# Substitutions in a helical minibinder against a Brachybacterium DUF3515 protein

The starting design is an 86-residue helical minibinder that sits, mainly through its first two helices, against a DUF3515 domain-containing protein from Brachybacterium. Every structure and binding effect described here is a computed prediction, not a measurement.

Target sequence: MRPAAASLAALAALACTSCATIQVPAGPDAADPACADVVRSAPRTLLDQSRHTTSSQGTLAWGSGDEAIVMRCGVTPPGPTSKMCTTLTDEHGREVDWIVEDDGSSDGVVRFTTYGRSPAIDLTVPREVAGDQPSAAALDLTEAVSGISASRNCLSVQDVQ

Starting binder sequence: MSEENKEFLKEYIEIYYEKKKNDPENYEEEMMKIMLQIGYDMMPEEDREIIKELKKRKGSKEEWRKVFKKVMKELEKLYEEIKKEE

The two are predicted to dock like this:
């Protein structure tokens, strides 16, 4: 028979632990060793939000609740696409191409998916945390993502005009 | 050719056939815009120099359409060869 007081203390500790875990579904290739390197090299803060434990391999989150910025490494690389693609260049001249999906809502999210890299990485950036600068979150991942080499580039399509 | 490049080409050609079937009036412009995503090393060798030139001097839509039609004939052949190996 365990005393009721000891049992309540143990339950309280377990409840606090679960508050730090953000539920994130893994990408299909999350086990790729390159994703372990991405997770290890990703920044400890993103848009002033602290990095947190996630539920799945190859994933990271910054911030909490519905306002968390969520990264998944090992998602399916984009195929041929006419979706918006932008090159973000960091202050060291490293370039990453991102497919940008944005529905324009002020309370929605902006999704960034790396283009031309396998495994691919997606990043979900709530507008509530990023305001009008969601690409700053993607830019701050440049070092981590750059460990995966690019085989394709999406900006060459823009020259057809 | 790598498996990644084969899968990318198959996706591109299947999108091309789908759009040609479903939107025959407008499919060429969209497919031209995304043609270069395939990568230079998958383009026919004889067309690589004109593609580089058109990129550099920002060639007209009509010049790109001519190159696109030539390239697509060769990419369709390559697609059929890849499909035969499956």
């Amino acid at each position: 028979m365990r005393p009721a007081a000891a049992s309540l203390a143990a339950l309280a500790a377990l409840a606090c632990t679960s508050c730090a875990t953000i539920q994130v579904p893994a990408g299909p290739d999350a086990a790729d060793p390159a994703c372990a390197d991405v997770v290890r090299s990703a920044p400890r803060t993103l848009l002033d939000q602290s990095r947190h434990t996630t539920s799945s391999q190859g994933t990271l989150a910054w911030g909490s609740g519905d306002e968390a910025i969520v990264m998944r490494c090992g998602v399916t690389p984009p195929g041929p696409t006419s979706k918006m693609c932008t090159t973000l260049t960091d202050e060291h001249g490293r370039e990453v191409d991102w497919i940008v999906e944005d529905d324009g809502s002020s309370d929605g999210v902006v999704r960034f998916t790396t283009y031309g890299r396998s495994p691919a990485i997606d990043l979900t950036v709530p507008r509530e945390v990023a305001g009008d600068q969601p690409s700053a979150a993607a830019l701050d991942l440049t070092e981590a993502v750059s460990g995966i080499s690019a085989s394709r580039n999406c900006l060459s399509v823009q020259d057809v005009q | 050719m790598s498996e990644e490049n084969k899968e990318f080409l198959k996706e591109y050609i299947e999108i091309y056939y789908e759009k040609k079937k479903n939107d025959p009036e407008n499919y060429e412009e969209e497919m031209m815009k995304i043609m270069l995503q395939i990568g230079y090393d998958m383009m026919p060798e004889e067309d690589r120099e004109i593609i580089k030139e058109l990129k550099k001097r920002k060639g007209s839509k009509e010049e790109w359409r001519k190159v696109f039609k030539k390239v697509m004939k060769e990419l369709e052949k390559l697609y059929e060869e890849i499909k035969k190996e499956e």

The site consists largely of loops. On binder helix 1, F8, E11, Y12 and I15 gather around target P80, while E4 and N5 hydrogen-bond to target S151 and R152, respectively. On helix 2, I34 lies along target P80–S82, E30 hydrogen-bonds to target S82, and Q37 to target T81, Y115 and R152. Binder K33 and W64 rest against target V157 and V160, respectively. All substitutions are in the binder, and each round is made from and compared with the working design, the best so far.

## Round 1: N26G and Y40L

Neither loop residue N26 nor Y40 on helix 2 has a persistent target contact. Changing them to glycine and leucine ranks worse, so the starting design stays. The binder shifts, bringing L40 against target N153 and L155, while helix 1 loses contacts with target P80, S151 and R152. That loosening may be the cost, and either substitution could cause it.

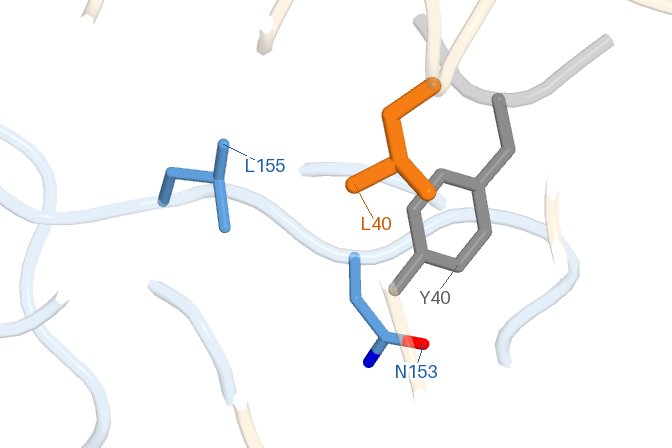
Y40L beside target N153 and L155, with the old binder overlaid on the new pose, the old side chain gray, the new one orange and target residues blue. Here and below, any dashes link polar atoms that lie close in one sampled model; the text follows the consensus of the predictions, so the two can differ.

## Round 2: I38Q, G59A and K61R

I38 on helix 2 only grazes target R152, loop residue G59 grazes target V160, and K61 on helix 4 has no lasting contact. The variant comes out far ahead in the prediction and becomes the working design.

In a shifted pose, Q38 hydrogen-bonds to the backbone of target G79 and T81, lies against target Y115, and bonds through its own backbone to target R152. A59 and R61 do not engage the target. A glutamine amide can satisfy exposed loop backbone as isoleucine cannot, which is a plausible explanation, although the three substitutions are not separated.

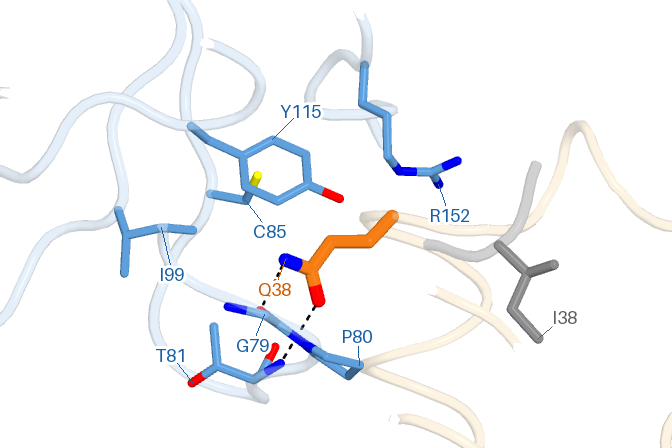
I38Q among target G79, P80, T81, Y115 and R152, with the old binder overlaid on the new pose.

## Round 3: Q37V and Y40M

On helix 2, Q37 now hydrogen-bonds to the backbone of target K83 and C85, and its main chain pairs with that of target L155, which Y40 brushes. The calculation strongly disfavors the substitutions and yields no reliable pose. Valine lacks the amide and suits helices less well, so a polar anchor may be lost.

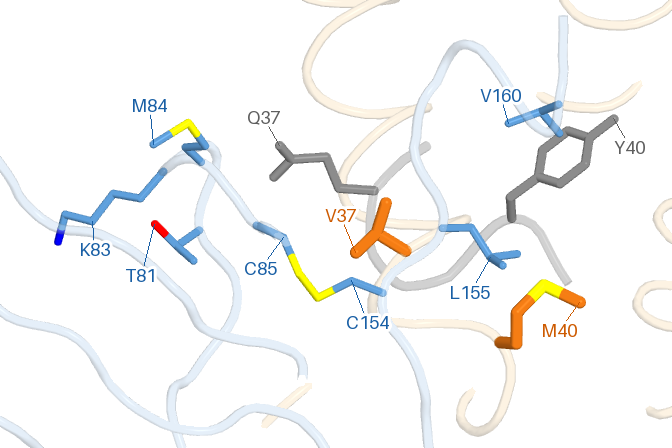
Q37V and Y40M with target T81, K83, C85 and L155.

## Round 4: E4N and K55A

E4 on helix 1 rests against target S151 and R152, and K55 on helix 3 skims target V157 and V160. The predicted effect is positive, and both substitutions are carried forward. N4 only brushes the same partners, and A55 just reaches target V157. These lighter contacts do not explain the gain.

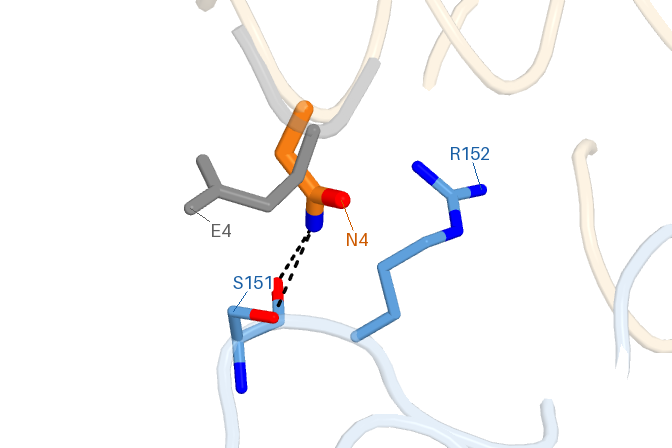
E4N beside target S151 and R152.

## Round 5: Q38L and G39D

Q38 bonds to the backbone of target G79 and T81, while its helix 2 neighbor G39 lightly meets target R152 and L155. The pair ranks far worse and is dropped. L38 makes only glancing contacts, and D39 forms no salt bridge with nearby target R152. Binder K33 and Q37 also lose bonds to the target backbone. This fits a need for an amide at position 38, though the aspartate may contribute.

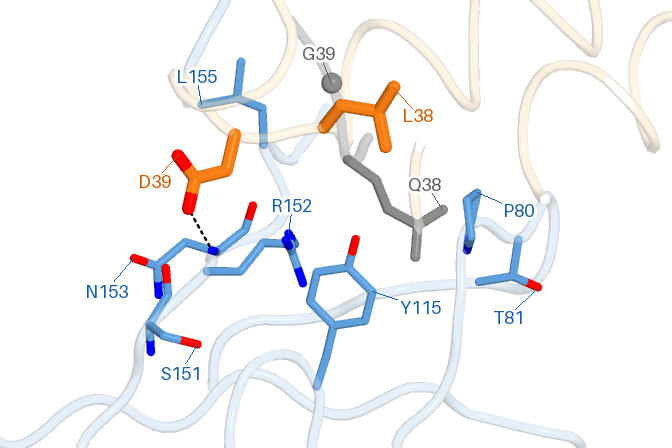
Q38L and G39D near target P80, T81, Y115 and R152.

## Round 6: Y12L and E49Y

Y12 on helix 1 leans on target P80, whereas E49 on helix 3 has no regular partner on the target. This variant underperforms in silico and is set aside. L12 still meets the proline, and Y49 stays unengaged. Binder D41 gains a salt bridge to target R152, and Q38 loses its bond to target G79. These changes leave the cause unclear.

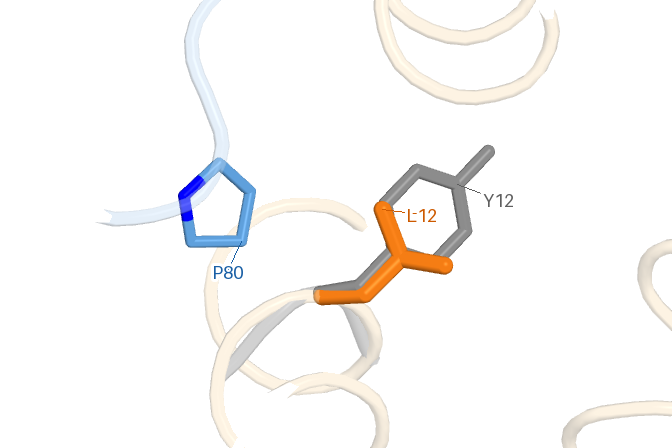
Y12L next to target P80.

## Round 7: E11Q and L36M

E11 on helix 1 contacts target P80, and L36 on helix 2 grazes target L155 and V157. The predicted effect is about neutral, leaving the working design unchanged. Q11 keeps the proline contact and M36 settles against target V157. The charge at position 11 seems to matter little.

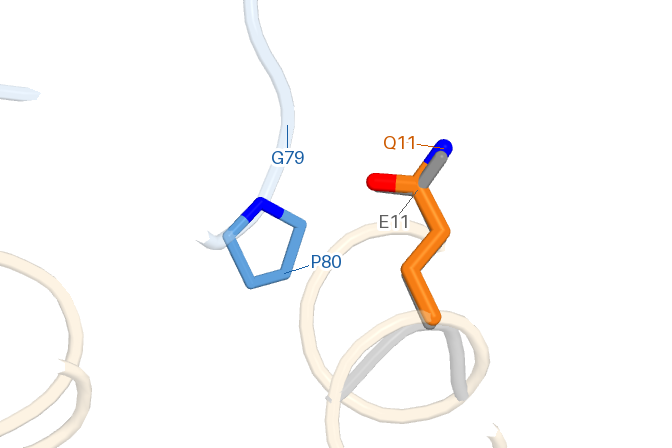
E11Q beside target G79 and P80.

## Round 8: I34S and Y40V

On helix 2, I34 covers target P80–S82, and Y40 now lies against target L155 and V157. With both made smaller, the design ranks about the same and is not adopted. S34 hydrogen-bonds to the backbone of target T81 as Q37 loses its bond there, and V40 meets target V157 and V160. New contacts may roughly offset lost ones.

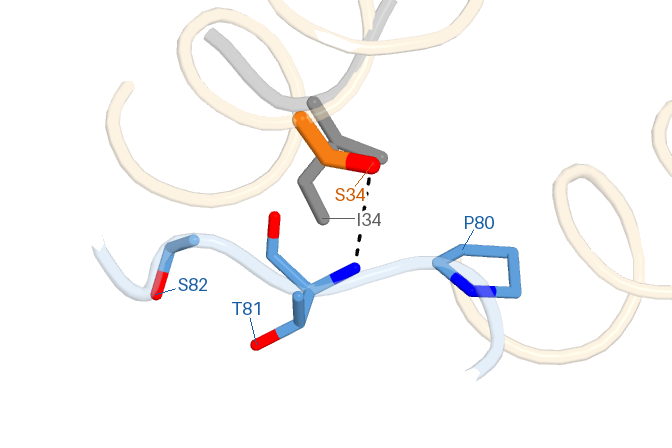
I34S along target P80, T81 and S82.

## Round 9: N4L, Q37W and R48F

N4 skims target S151 and R152, Q37 bonds to the backbone of target T81, K83 and C85, and R48 on helix 3 has no stable contact. The combination falls far behind in the prediction and is discarded.

The pose moves: W37 touches target C85 but lacks the glutamine's hydrogen bonds, L4 disengages, and N5 and F8 release target R152. A main-chain bond from W37 to target Y115 and contact between F48 and target L155 apparently cannot compensate.

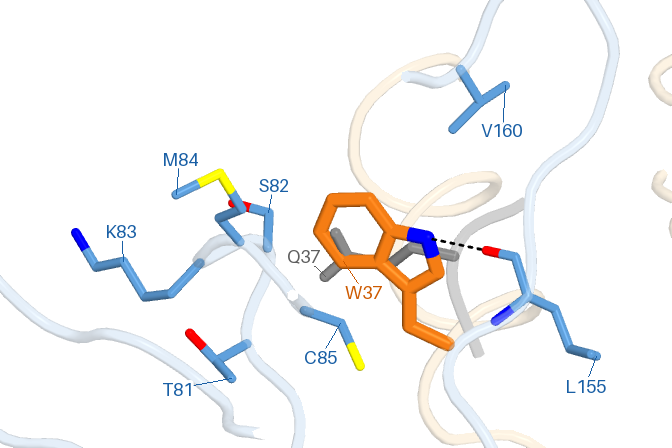
Q37W with target T81–C85 and L155.

## Round 10: N4E, E11Y and I15M

All three positions are on helix 1, where N4 brushes target S151 and R152, and E11 and I15 flank target P80. The predicted effect is strongly negative, and the binder cannot be placed with confidence. Position 4 merely regains its original residue, so crowding around the proline is a reasonable but untested explanation.

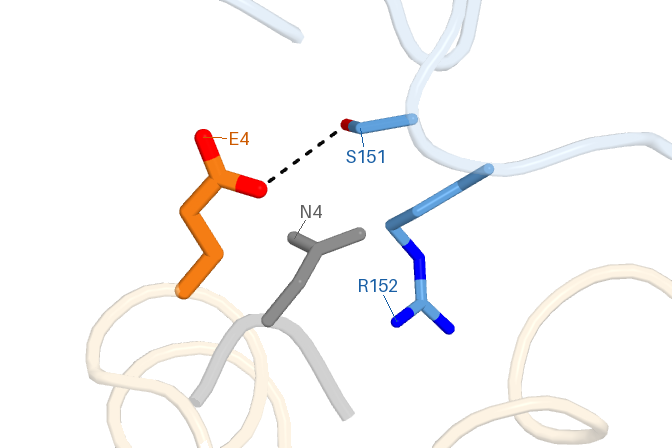
N4E with target S151 and R152.

## Round 11: Q37V and Y40F

Q37 holds the backbone of target T81, K83 and C85, while Y40 covers target L155 and V157. This pair underperforms by a wide margin in silico, with no dependable pose. Phenylalanine removes only a hydroxyl, so suspicion falls on Q37V, which is shared with round 3.

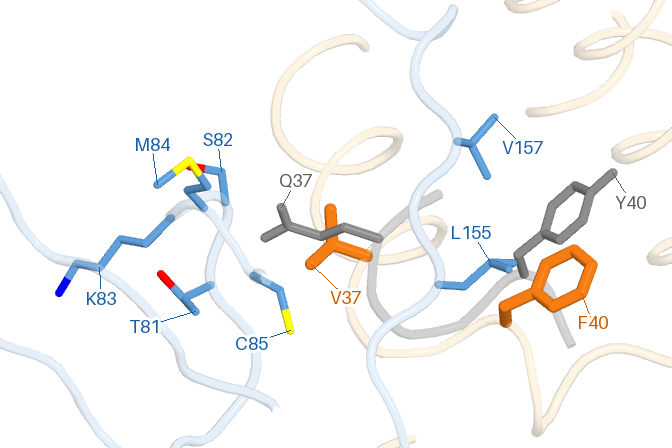
Q37V and Y40F with target T81–C85, L155 and V157.

## Round 12: F8M and R48M

F8 on helix 1 spans target P80 and R152, and R48 makes no sustained contact. Methionine at both positions is heavily disfavored by the calculation. M8 keeps target R152 but loses target P80, as does Y12, and M48 remains unengaged. N4 and E11 gain polar contacts with the arginine. A flat ring probably bridges proline and arginine better than a flexible chain does, though F8M is not tested alone.

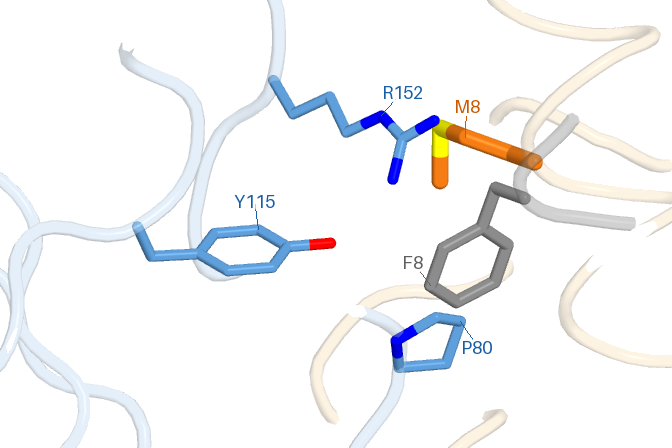
F8M near target P80, Y115 and R152.

## Round 13: F8D, I15V and L36V

F8 and I15 both press on target P80, F8 also meets target R152, and L36 skims target L155 and V157. The variant ranks far worse and has no trustworthy pose. A small charged group in place of the ring, together with two helix-disfavoring valines, could undermine both packing and fold.

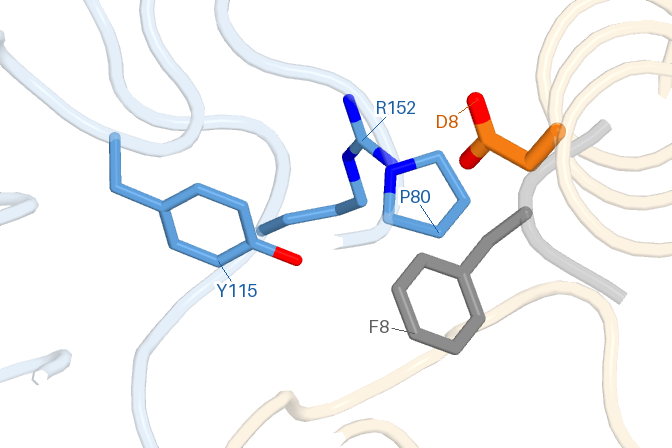
F8D with target P80, Y115 and R152.

## Round 14: Q37I and K52E

Q37 bonds to the backbone of target T81, K83 and C85, and K52 on helix 3 just reaches target V157 and V160. The prediction puts this variant far behind, without a well-defined pose, so the working design stands. Isoleucine cannot supply the amide's hydrogen bonds, the likeliest reason, though the charge reversal may add to the loss.

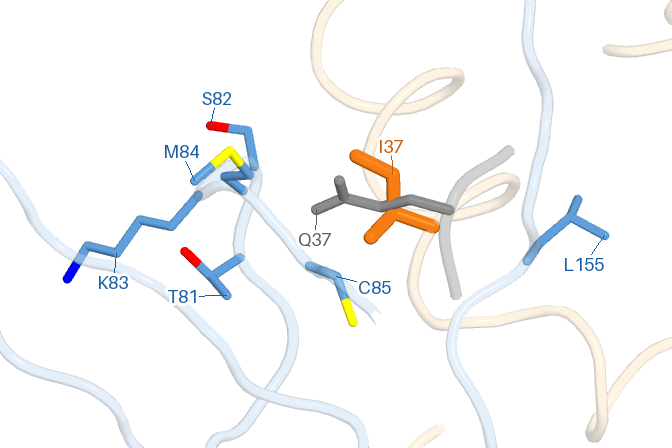
Q37I with target T81–C85 and L155.

## Round 15: Y40L and M43L

Y40 rests on target L155 and V157, while loop residue M43 has no consistent contact. The double leucine variant outperforms the working design in silico and replaces it.

L40 nestles against target L155 and V160, and L43 stays unengaged. N4 gains a hydrogen bond to target R152, while Y12 and Q38 leave target P80 and Q38 loses its bond to target G79. Leucine plausibly suits this aliphatic patch, but Y40L also appears in the disfavored round 1, so its companion substitution or the surrounding design probably matters.

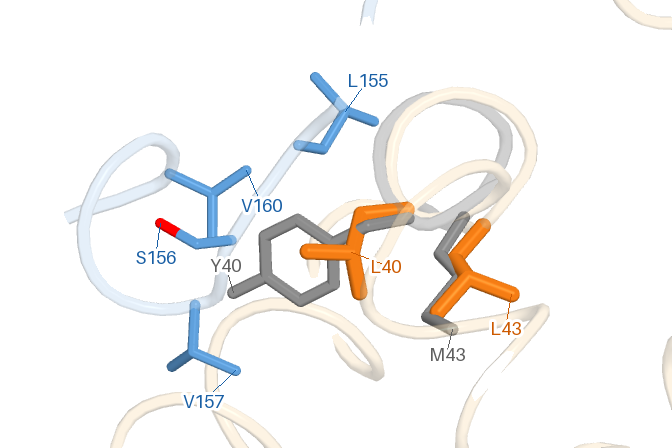
Y40L and M43L with target L155, S156, V157 and V160.

## The resulting design

The best design overall comes from round 15 and carries E4N, I38Q, Y40L, M43L, K55A, G59A and K61R. It ranks far better than the start, and its interface is predicted with confidence.

Final binder sequence: MSENNKEFLKEYIEIYYEKKKNDPENYEEEMMKIMLQQGLDMLPEEDREIIKELAKRKASREEWRKVFKKVMKELEKLYEEIKKEE

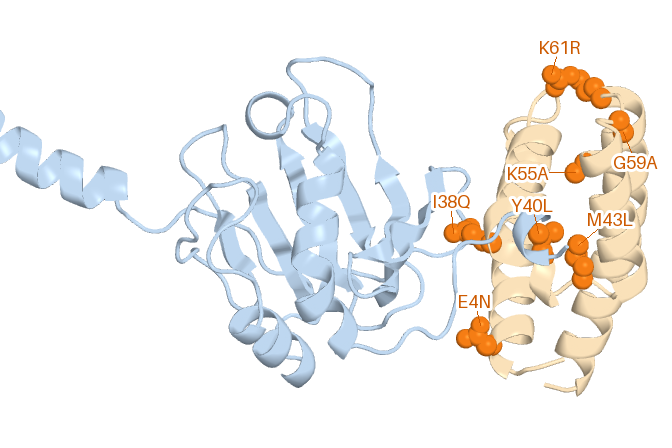
The final complex, with the target pale blue, the binder pale orange and side chains that differ from the start as orange spheres.

## What the target wants from a binder

The predictions favor glutamines at binder positions 37 and 38, whose amides hydrogen-bond to the exposed backbone of target T81, K83 and C85. They also favor an aromatic ring at position 8 against target P80 and R152, with binder E11, I15 and I34 surrounding the proline and N4 and N5 bonding to the arginine. A hydrophobic side chain at position 40 suits the patch formed by target L155, V157 and V160. Glutamine at 11 and serine at 34 appear tolerated.

Because the substitutions come in groups, individual roles remain inferences. With that caveat, the predictions argue against hydrophobic replacements for either glutamine, removal of the ring at position 8, and possibly added bulk around target P80.